Single mutations in a minibinder designed against a Clostridium DUF3783 protein

The target was a DUF3783 domain-containing protein from Clostridium, and the sequence used may represent one domain of it. The modelled binding site spanned a region of β-strand, the helices beside it and nearby loops, including a stretch near the C-terminus.

Target sequence: MKSNGRMFIYGFDEEEIEGLKKIVTENKLPGFSKIDKNMSKMKIRDLIKGVNVLTYDEELPDCRLVLFNKFVDKEIETAIKAIRTISKSSPIFATVTPTSMNWTLKSLLDELNKEREWYIKNGYKNA

Starting binder, a helical design of 65 residues: MTEKERKERLERLFKKHIKELLFYIEAGQSIEYIQMILQRYDDSITKDDAKIVFKLAMKYIKENE

The two are predicted to dock like this:
Amino acid sequence: MKSNGRMFIYGFDEEEIEGLKKIVTENKLPGFSKIDKNMSKMKIRDLIKGVNVLTYDEELPDCRLVLFNKFVDKEIETAIKAIRTISKSSPIFATVTPTSMNWTLKSLLDELNKEREWYIKNGYKNA
Amino acid sequence: MTEKERKERLERLFKKHIKELLFYIEAGQSIEYIQMILQRYDDSITKDDAKIVFKLAMKYIKENE
Repeated sequence: MKSNGRMFIYGFDEEEIEGLKKIVTENKLPGFSKIDKNMSKMKIRDLIKGVNVLTYDEELPDCRLVLFNKFVDKEIETAIKAIRTISKSSPIFATVTPTSMNWTLKSLLDELNKEREWYIKNGYKNA
Repeated sequence: MTEKERKERLERLFKKHIKELLFYIEAGQSIEYIQMILQRYDDSITKDDAKIVFKLAMKYIKENE
């Protein structure tokens, strides 16, 4: 029986998704769900519950996101190490927090991309 | 606490937990997550404090290239 945790992934292509399936199985990680651009106005709290409230398609950032919910630290470490071996570009990794639960997917992605830009400006090289 | 004393406290915290902090920082985890990690050891840590720790990590990585 797997834990109640789940990864939410955005921006990965089909080859990468096949790799993620293998990673989940091989490492006995909690599963994942795909995030789509038609979820852009959903609050994170509704998205992580699997509420199927689709919004208008709208432009989301061109990036890869892995959003952890209810993962323990060891699962996060394992997932990050494994996903970096199969991802075609450096994903943004984040964890659901009480603060971010109230944001929309669009707002979260915008904020995380601003943070990535700040990281790069301040010496981060794995963008 | 003065800014100097706060910065010295953050530097000690970073050095004490350097392996854990470097792993998540190099992975590109959100600043909020880095703040949460630091708050396990010092519940007064702000997001700005986490940004300072991020910069300490970047300096450390550059110095150890």

Within the site, target F68, F93, A94 and T95 lay in strands. One helical stretch carried D73, I76, E77, I80 and K81, and another carried E115, W118 and Y119, followed by a loop containing Y124. All structures, like all gains, losses and unchanged outcomes, were computed rather than measured. Each variant was made from, and compared with, the best design up to that point, termed the reference.

The Q29D mutation placed an aspartate in the loop between binder helices 1 and 2. The original glutamine lay against target F93, and its backbone formed a hydrogen bond with target Y119. The predicted effect was strongly negative, and the starting design remained the reference. No reliable bound arrangement was obtained for the variant, so the cause could only be inferred. Aspartate is short and charged, and a carboxylate is costly to withdraw from water onto an aromatic surface that offers no counter-charge.

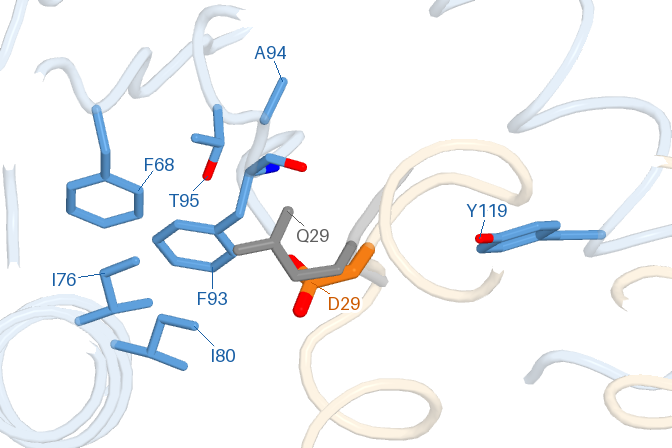
Binder mutation Q29D laid onto the reference pose, with the old side chain in gray, the new one in orange, and target residues including F68, F93, A94 and Y119 in blue. In every panel, a dashed line is a polar contact in that particular model; the description keeps to bonds found in a majority of the models.

In binder helix 1, A27L enlarged an alanine that rested on target I80. This variant underperformed the reference in silico and was set aside. Its position on the target was uncertain, which left the leucine's contacts unknown. Although leucine is chemically suited to an isoleucine neighbour, the helix may have approached the target so closely here that there was little room for more than a methyl group.

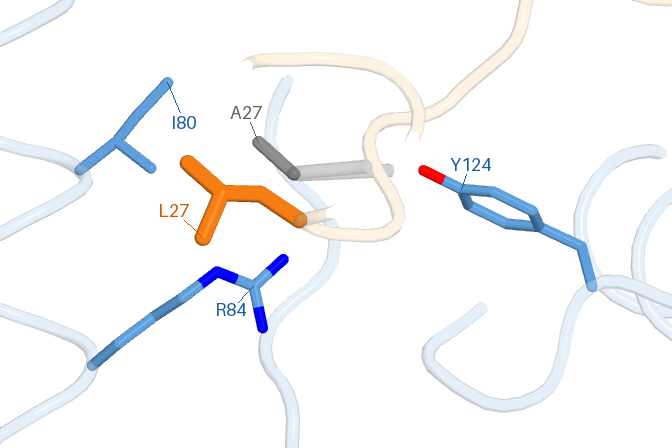
The A27L mutation beside target I80, R84 and Y124.

Binder K51, in helix 3, lay along target W118 and was changed to threonine in the K51T variant. The mutation was predicted to be deleterious, and lysine was retained. The complex could not be modelled with confidence. The methylene groups of lysine can cover part of an indole ring while the charged tip stays in water, and a short, β-branched threonine probably could not reach as far. Threonine is also less favourable in a helix.

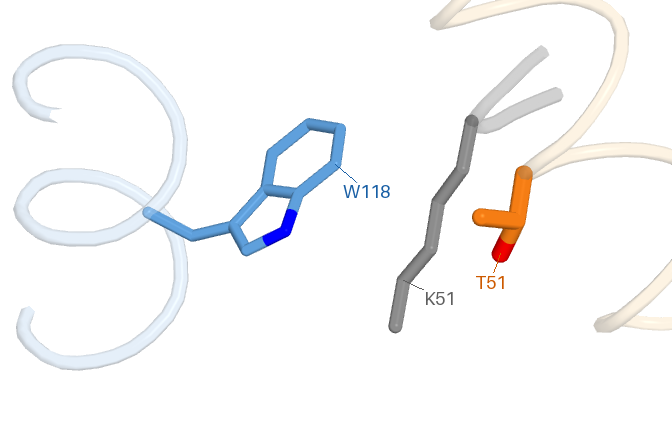
The K51T mutation and target W118.

F23A removed an aromatic ring from binder helix 1, where it had contacted target E77, I80 and K81. The variant was expected to be a much weaker binder and was not carried forward. No dependable placement on the target emerged. The ring had presumably covered I80 together with the aliphatic stems of its charged neighbours, a surface far too broad for alanine to span.

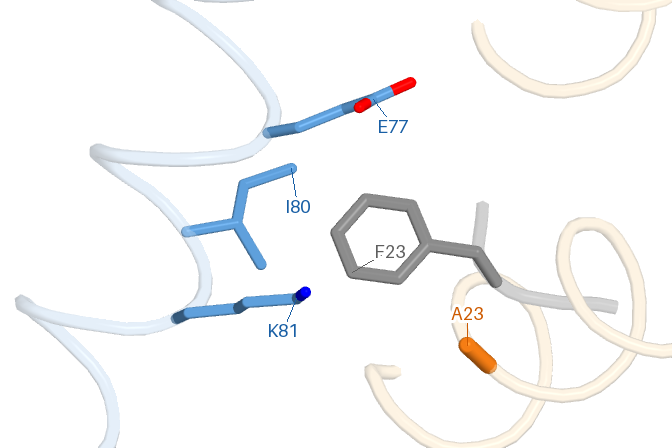
The F23A mutation with target E77, I80 and K81.

The L56I mutation exchanged leucine for its isomer at a position in binder helix 3 that had no persistent contact with the target. The modelled interaction became much stronger, and this variant became the reference. I56 likewise made no lasting contact, but nearby binder F54 gained one with target Y124. A change in packing within the binder may have adjusted how helix 3 met the target, although the contacts alone did not explain the size of the effect.

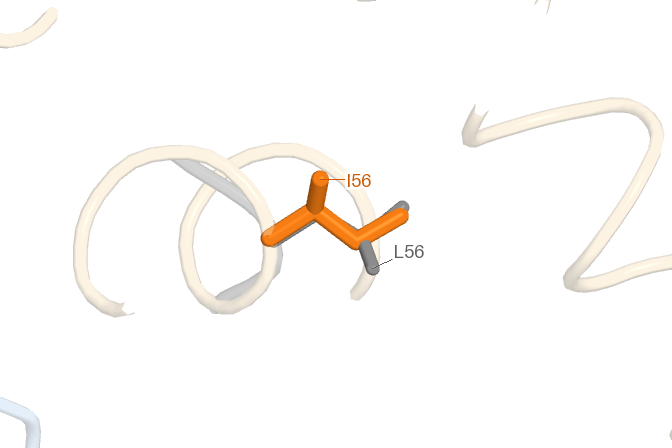
The L56I mutation, with no target residue near enough to be drawn.

On the L56I background, I31H introduced an imidazole at the start of binder helix 2. The isoleucine had been nestled against target E115 and Y119, with its backbone hydrogen-bonded to both. The variant underperformed in silico by a wide margin, leaving the reference unchanged. Its binding mode was unresolved. A flat, polar ring was probably a poor substitute for an aliphatic group against the Y119 ring and the E115 stem, and a poor fit could also have disturbed the backbone hydrogen bonds.

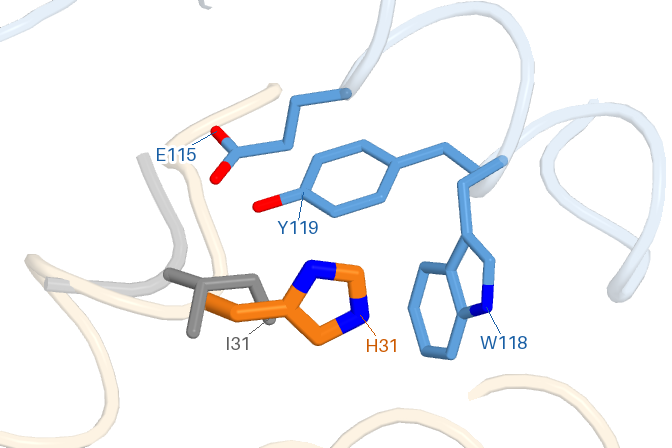
The I31H mutation laid onto the reference pose, with target E115, W118 and Y119.

S30R put a long, cationic side chain into the binder loop. In the reference, S30 made a main-chain to main-chain hydrogen bond with target F93 and sat against target A94. The mutation was predicted to be highly deleterious and was discarded. No trustworthy complex was available to show the arginine's contacts. Backbone pairing brings two chains very close, and arginine plausibly could not adopt the compact local geometry that serine supported.

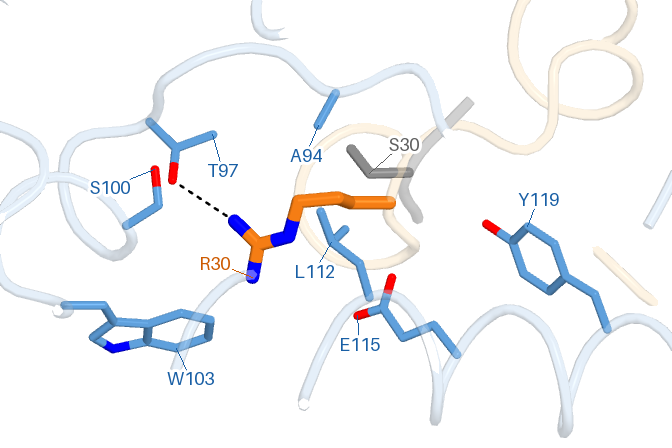
The S30R mutation among target residues including A94, T97, L112, E115 and Y119.

At the same position, S30A removed only the hydroxyl group from the serine that adjoined target F93 and A94. A large negative effect was predicted, so serine stayed. This variant also lacked a well-defined bound position. Because alanine is smaller than serine, bulk alone could not account for both results. The hydroxyl itself appeared to matter, perhaps by capping the start of binder helix 2 and holding the loop in shape, a common role for serine that was not directly shown here.

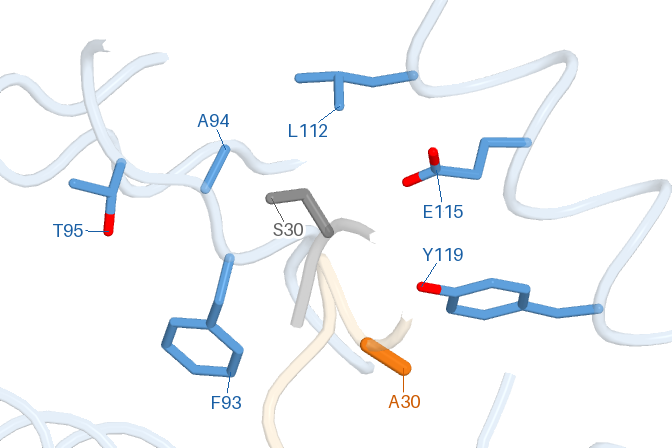
The S30A mutation laid onto the reference pose, near target residues including F93, A94 and T95.

Y24G deleted the side chain of a tyrosine in binder helix 1 that, in the reference, touched target I80 and formed a hydrogen bond with the backbone of target D73. The modelled interaction was far weaker, and the mutation was not kept. The variant could not be placed reliably on the target. Glycine can supply neither the nonpolar surface nor the hydroxyl of tyrosine, and its flexibility may also have destabilised the helix.

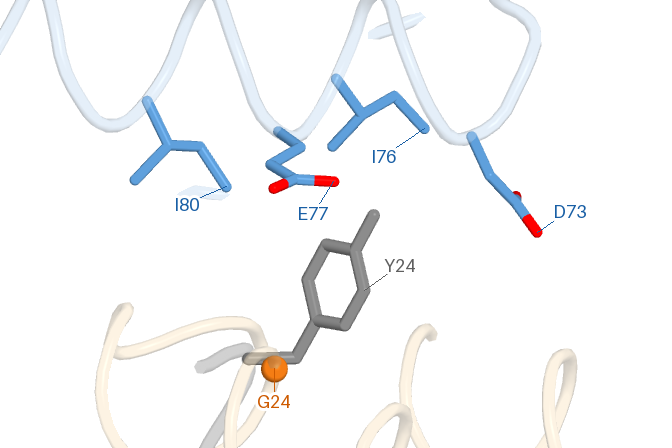
The Y24G mutation with target D73, I76, E77 and I80.

In binder helix 3, F54S replaced a phenylalanine that lay among target W118, Y119 and Y124. The variant was expected to be a substantially weaker binder, and phenylalanine was retained. Serine still touched W118 and Y119 but no longer reached Y124. Backbone hydrogen bonds from binder E26, G28 and Q29 to target N126, Y124 and Y119, respectively, also disappeared. New interactions of binder I31 with target W118, binder E32 with target T99 and binder K47 with target E115 did not compensate. The phenyl ring probably helped to hold the target's aromatic cluster and C-terminal loop against the binder.

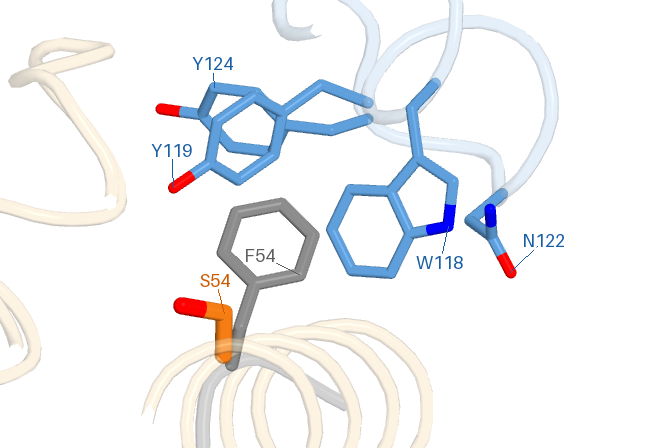
The F54S mutation with target W118, Y119, N122 and Y124.

I31L moved the branch point of the binder side chain that contacted target E115 and Y119. This variant outperformed the reference in silico and replaced it, so that I31L was carried forward with L56I. Leucine preserved the packing and backbone hydrogen bonds with both target residues, while the backbone hydrogen bond from binder E26 to target N126 was lost. No new contact explained the gain. Leucine may have fitted the same surface more comfortably, or its greater helix propensity may have steadied helix 2.

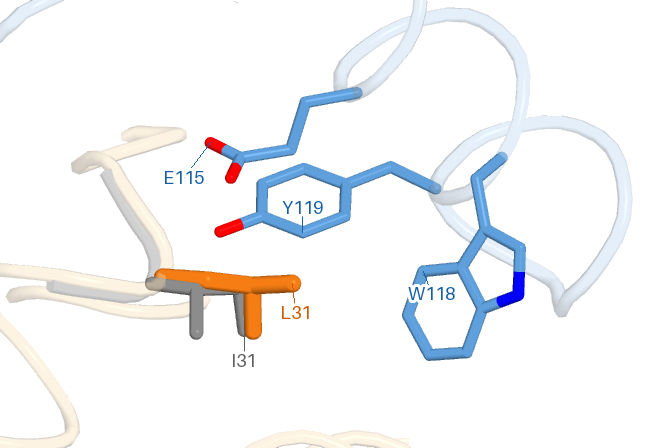
The I31L mutation with target E115, W118 and Y119.

The Q29M mutation substituted a thioether side chain for an amide in the binder loop. In the current reference, Q29 lay against target F93, formed a hydrogen bond with the backbone of target A94, and bonded through its own backbone to target Y119. The change was predicted to be beneficial and was added to the reference. Methionine gave up the hydrogen bond to A94 but kept the one to Y119, and its side chain spread over target F68, F93 and A94. Together with the aspartate result, this suggested that the strand surface favoured a long, flexible, nonpolar group over a polar or charged one.

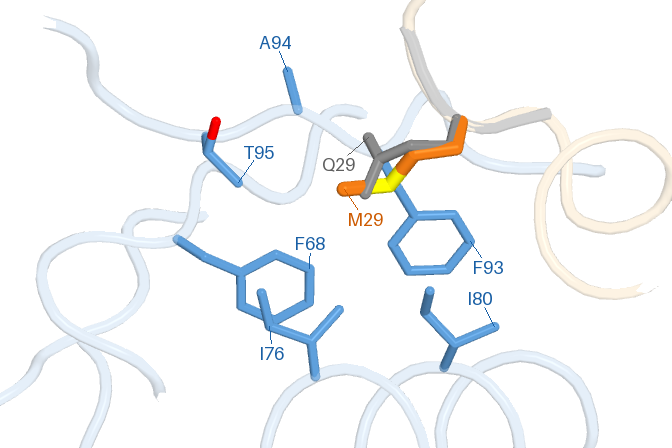
The Q29M mutation with target F68, I76, I80, F93, A94 and T95.

Q39K added a positive charge in binder helix 2, at a glutamine that did not consistently touch the target. The predicted effect was neutral, and the reference kept Q39. Lysine found no stable partner on the target either. Both residues are long, polar and compatible with a helix, which probably made them interchangeable away from the interface.

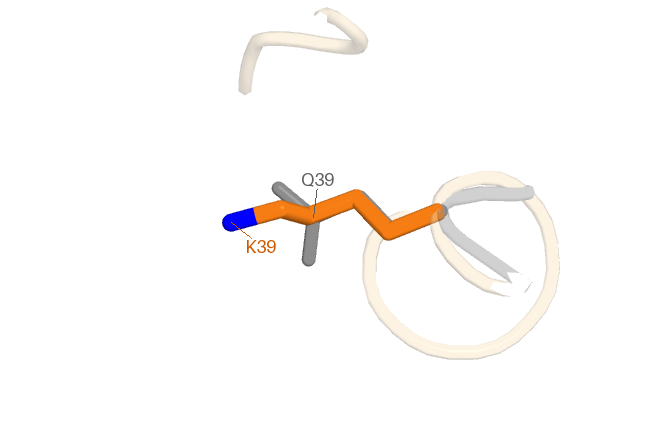
The Q39K mutation, with no target residue within drawing distance.

L31K placed a lysine where binder L31 had packed against target E115 and Y119 and made backbone hydrogen bonds to each. The modelled interaction weakened sharply, and leucine was kept. Lysine maintained the packing and backbone bond with E115 but formed no salt bridge, and its interactions with Y119 were gone. Binder G28 also lost its backbone hydrogen bonds to target R116 and Y124, and binder F54 lost contact with Y124. As with histidine, the likely explanation was that this position needed a nonpolar side chain against Y119, despite the acidic residue next to it.

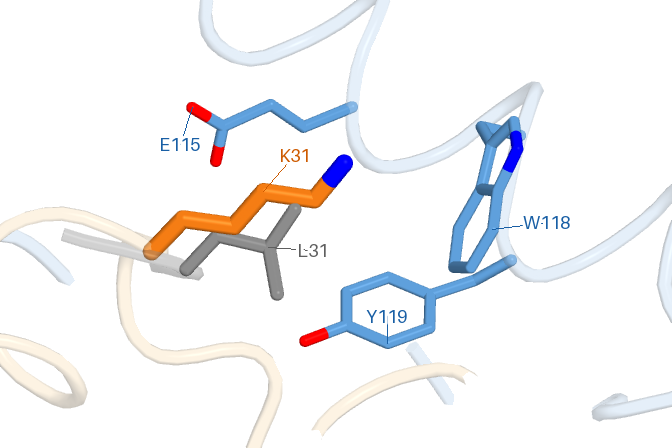
The L31K mutation with target E115, W118 and Y119.

Binder Y33, in helix 2, formed a hydrogen bond with target D73 and rested on target I76 and T95 before the Y33K mutation. The variant performed about as well as the reference in silico and was not adopted. Lysine formed a salt bridge with D73 and still touched T95, but not I76. Elsewhere, binder M29 lost contact with target F68, and binder E20 came close to the similarly charged D73. The new ion pair may have roughly offset the reduced packing and added repulsion.

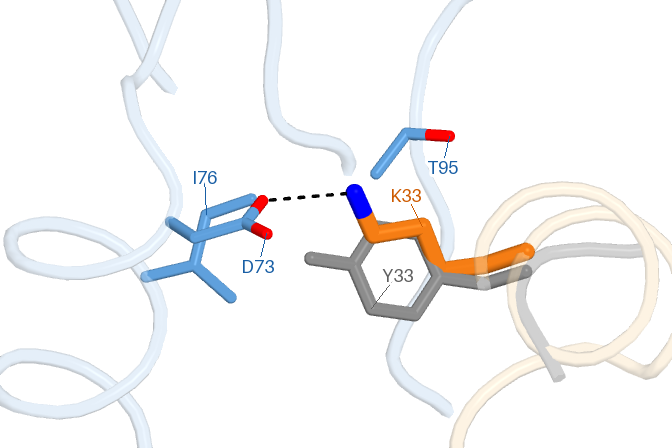
The Y33K mutation with target D73, I76 and T95.

Y24K made the same substitution in binder helix 1, where the tyrosine now formed a hydrogen bond with target E77 and lay across E77 and I80. The predicted effect was negative, and the reference stood. Lysine made a salt bridge with E77 but lost the ring's packing on both residues. Binder M29 gained contacts with target I76 and I80, while binder E20 again approached target D73. Taken with the glycine variant, this implied that covering I80 was an important part of the tyrosine's role, which a charge pair did not replace.

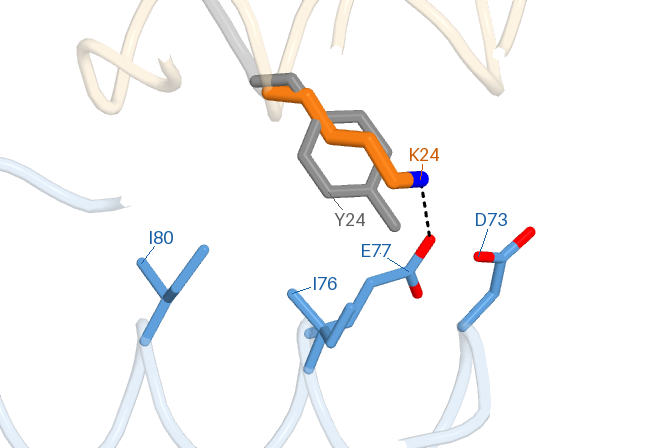
The Y24K mutation with target D73, I76, E77 and I80.

The best design overall carried Q29M, I31L and L56I, and was expected to be a much stronger binder than the starting design. Its interface was predicted with confidence.

Final binder sequence: MTEKERKERLERLFKKHIKELLFYIEAGMSLEYIQMILQRYDDSITKDDAKIVFKIAMKYIKENE

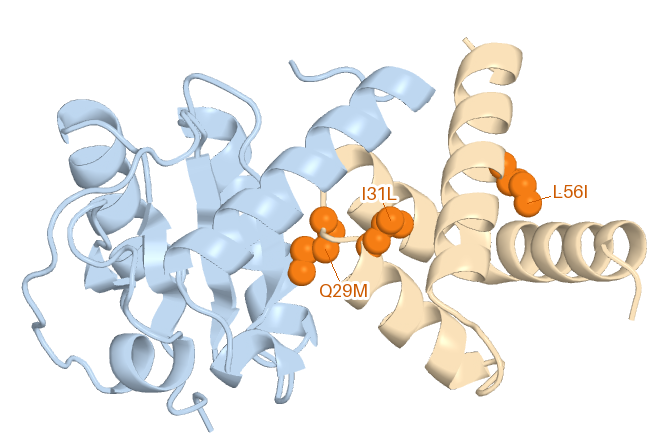
The whole final complex, with the target in pale blue, the binder in pale orange, and the side chains introduced by Q29M, I31L and L56I as orange spheres.

Overall, the predictions favoured a binder whose loop paired with the target's strand, through the backbones of binder G28 and S30 at target F93, and was flanked by nonpolar contacts. Around this loop they favoured methionine at binder position 29 for target F68, F93 and A94, serine at 30, and an aliphatic residue at 31, preferably leucine, for target E115 and Y119. In binder helix 1, they favoured aromatic rings at 23 and 24 and a small residue at 27, all gathered around target I80. In helix 3, they favoured phenylalanine at 54 for target W118, Y119 and Y124, a long side chain at 51 alongside W118, and isoleucine at 56, which apparently acted indirectly. Binder position 33 accepted either tyrosine or lysine as a partner for target D73, and position 39 accepted glutamine or lysine. The changes to avoid, according to the predictions, were trimming the aromatic side chains at 23, 24 and 54, shortening K51, enlarging A27, replacing S30, and placing aspartate at 29 or a polar or charged residue at 31. A nearby acidic residue on the target was not sufficient reason to exchange nonpolar packing for a lysine.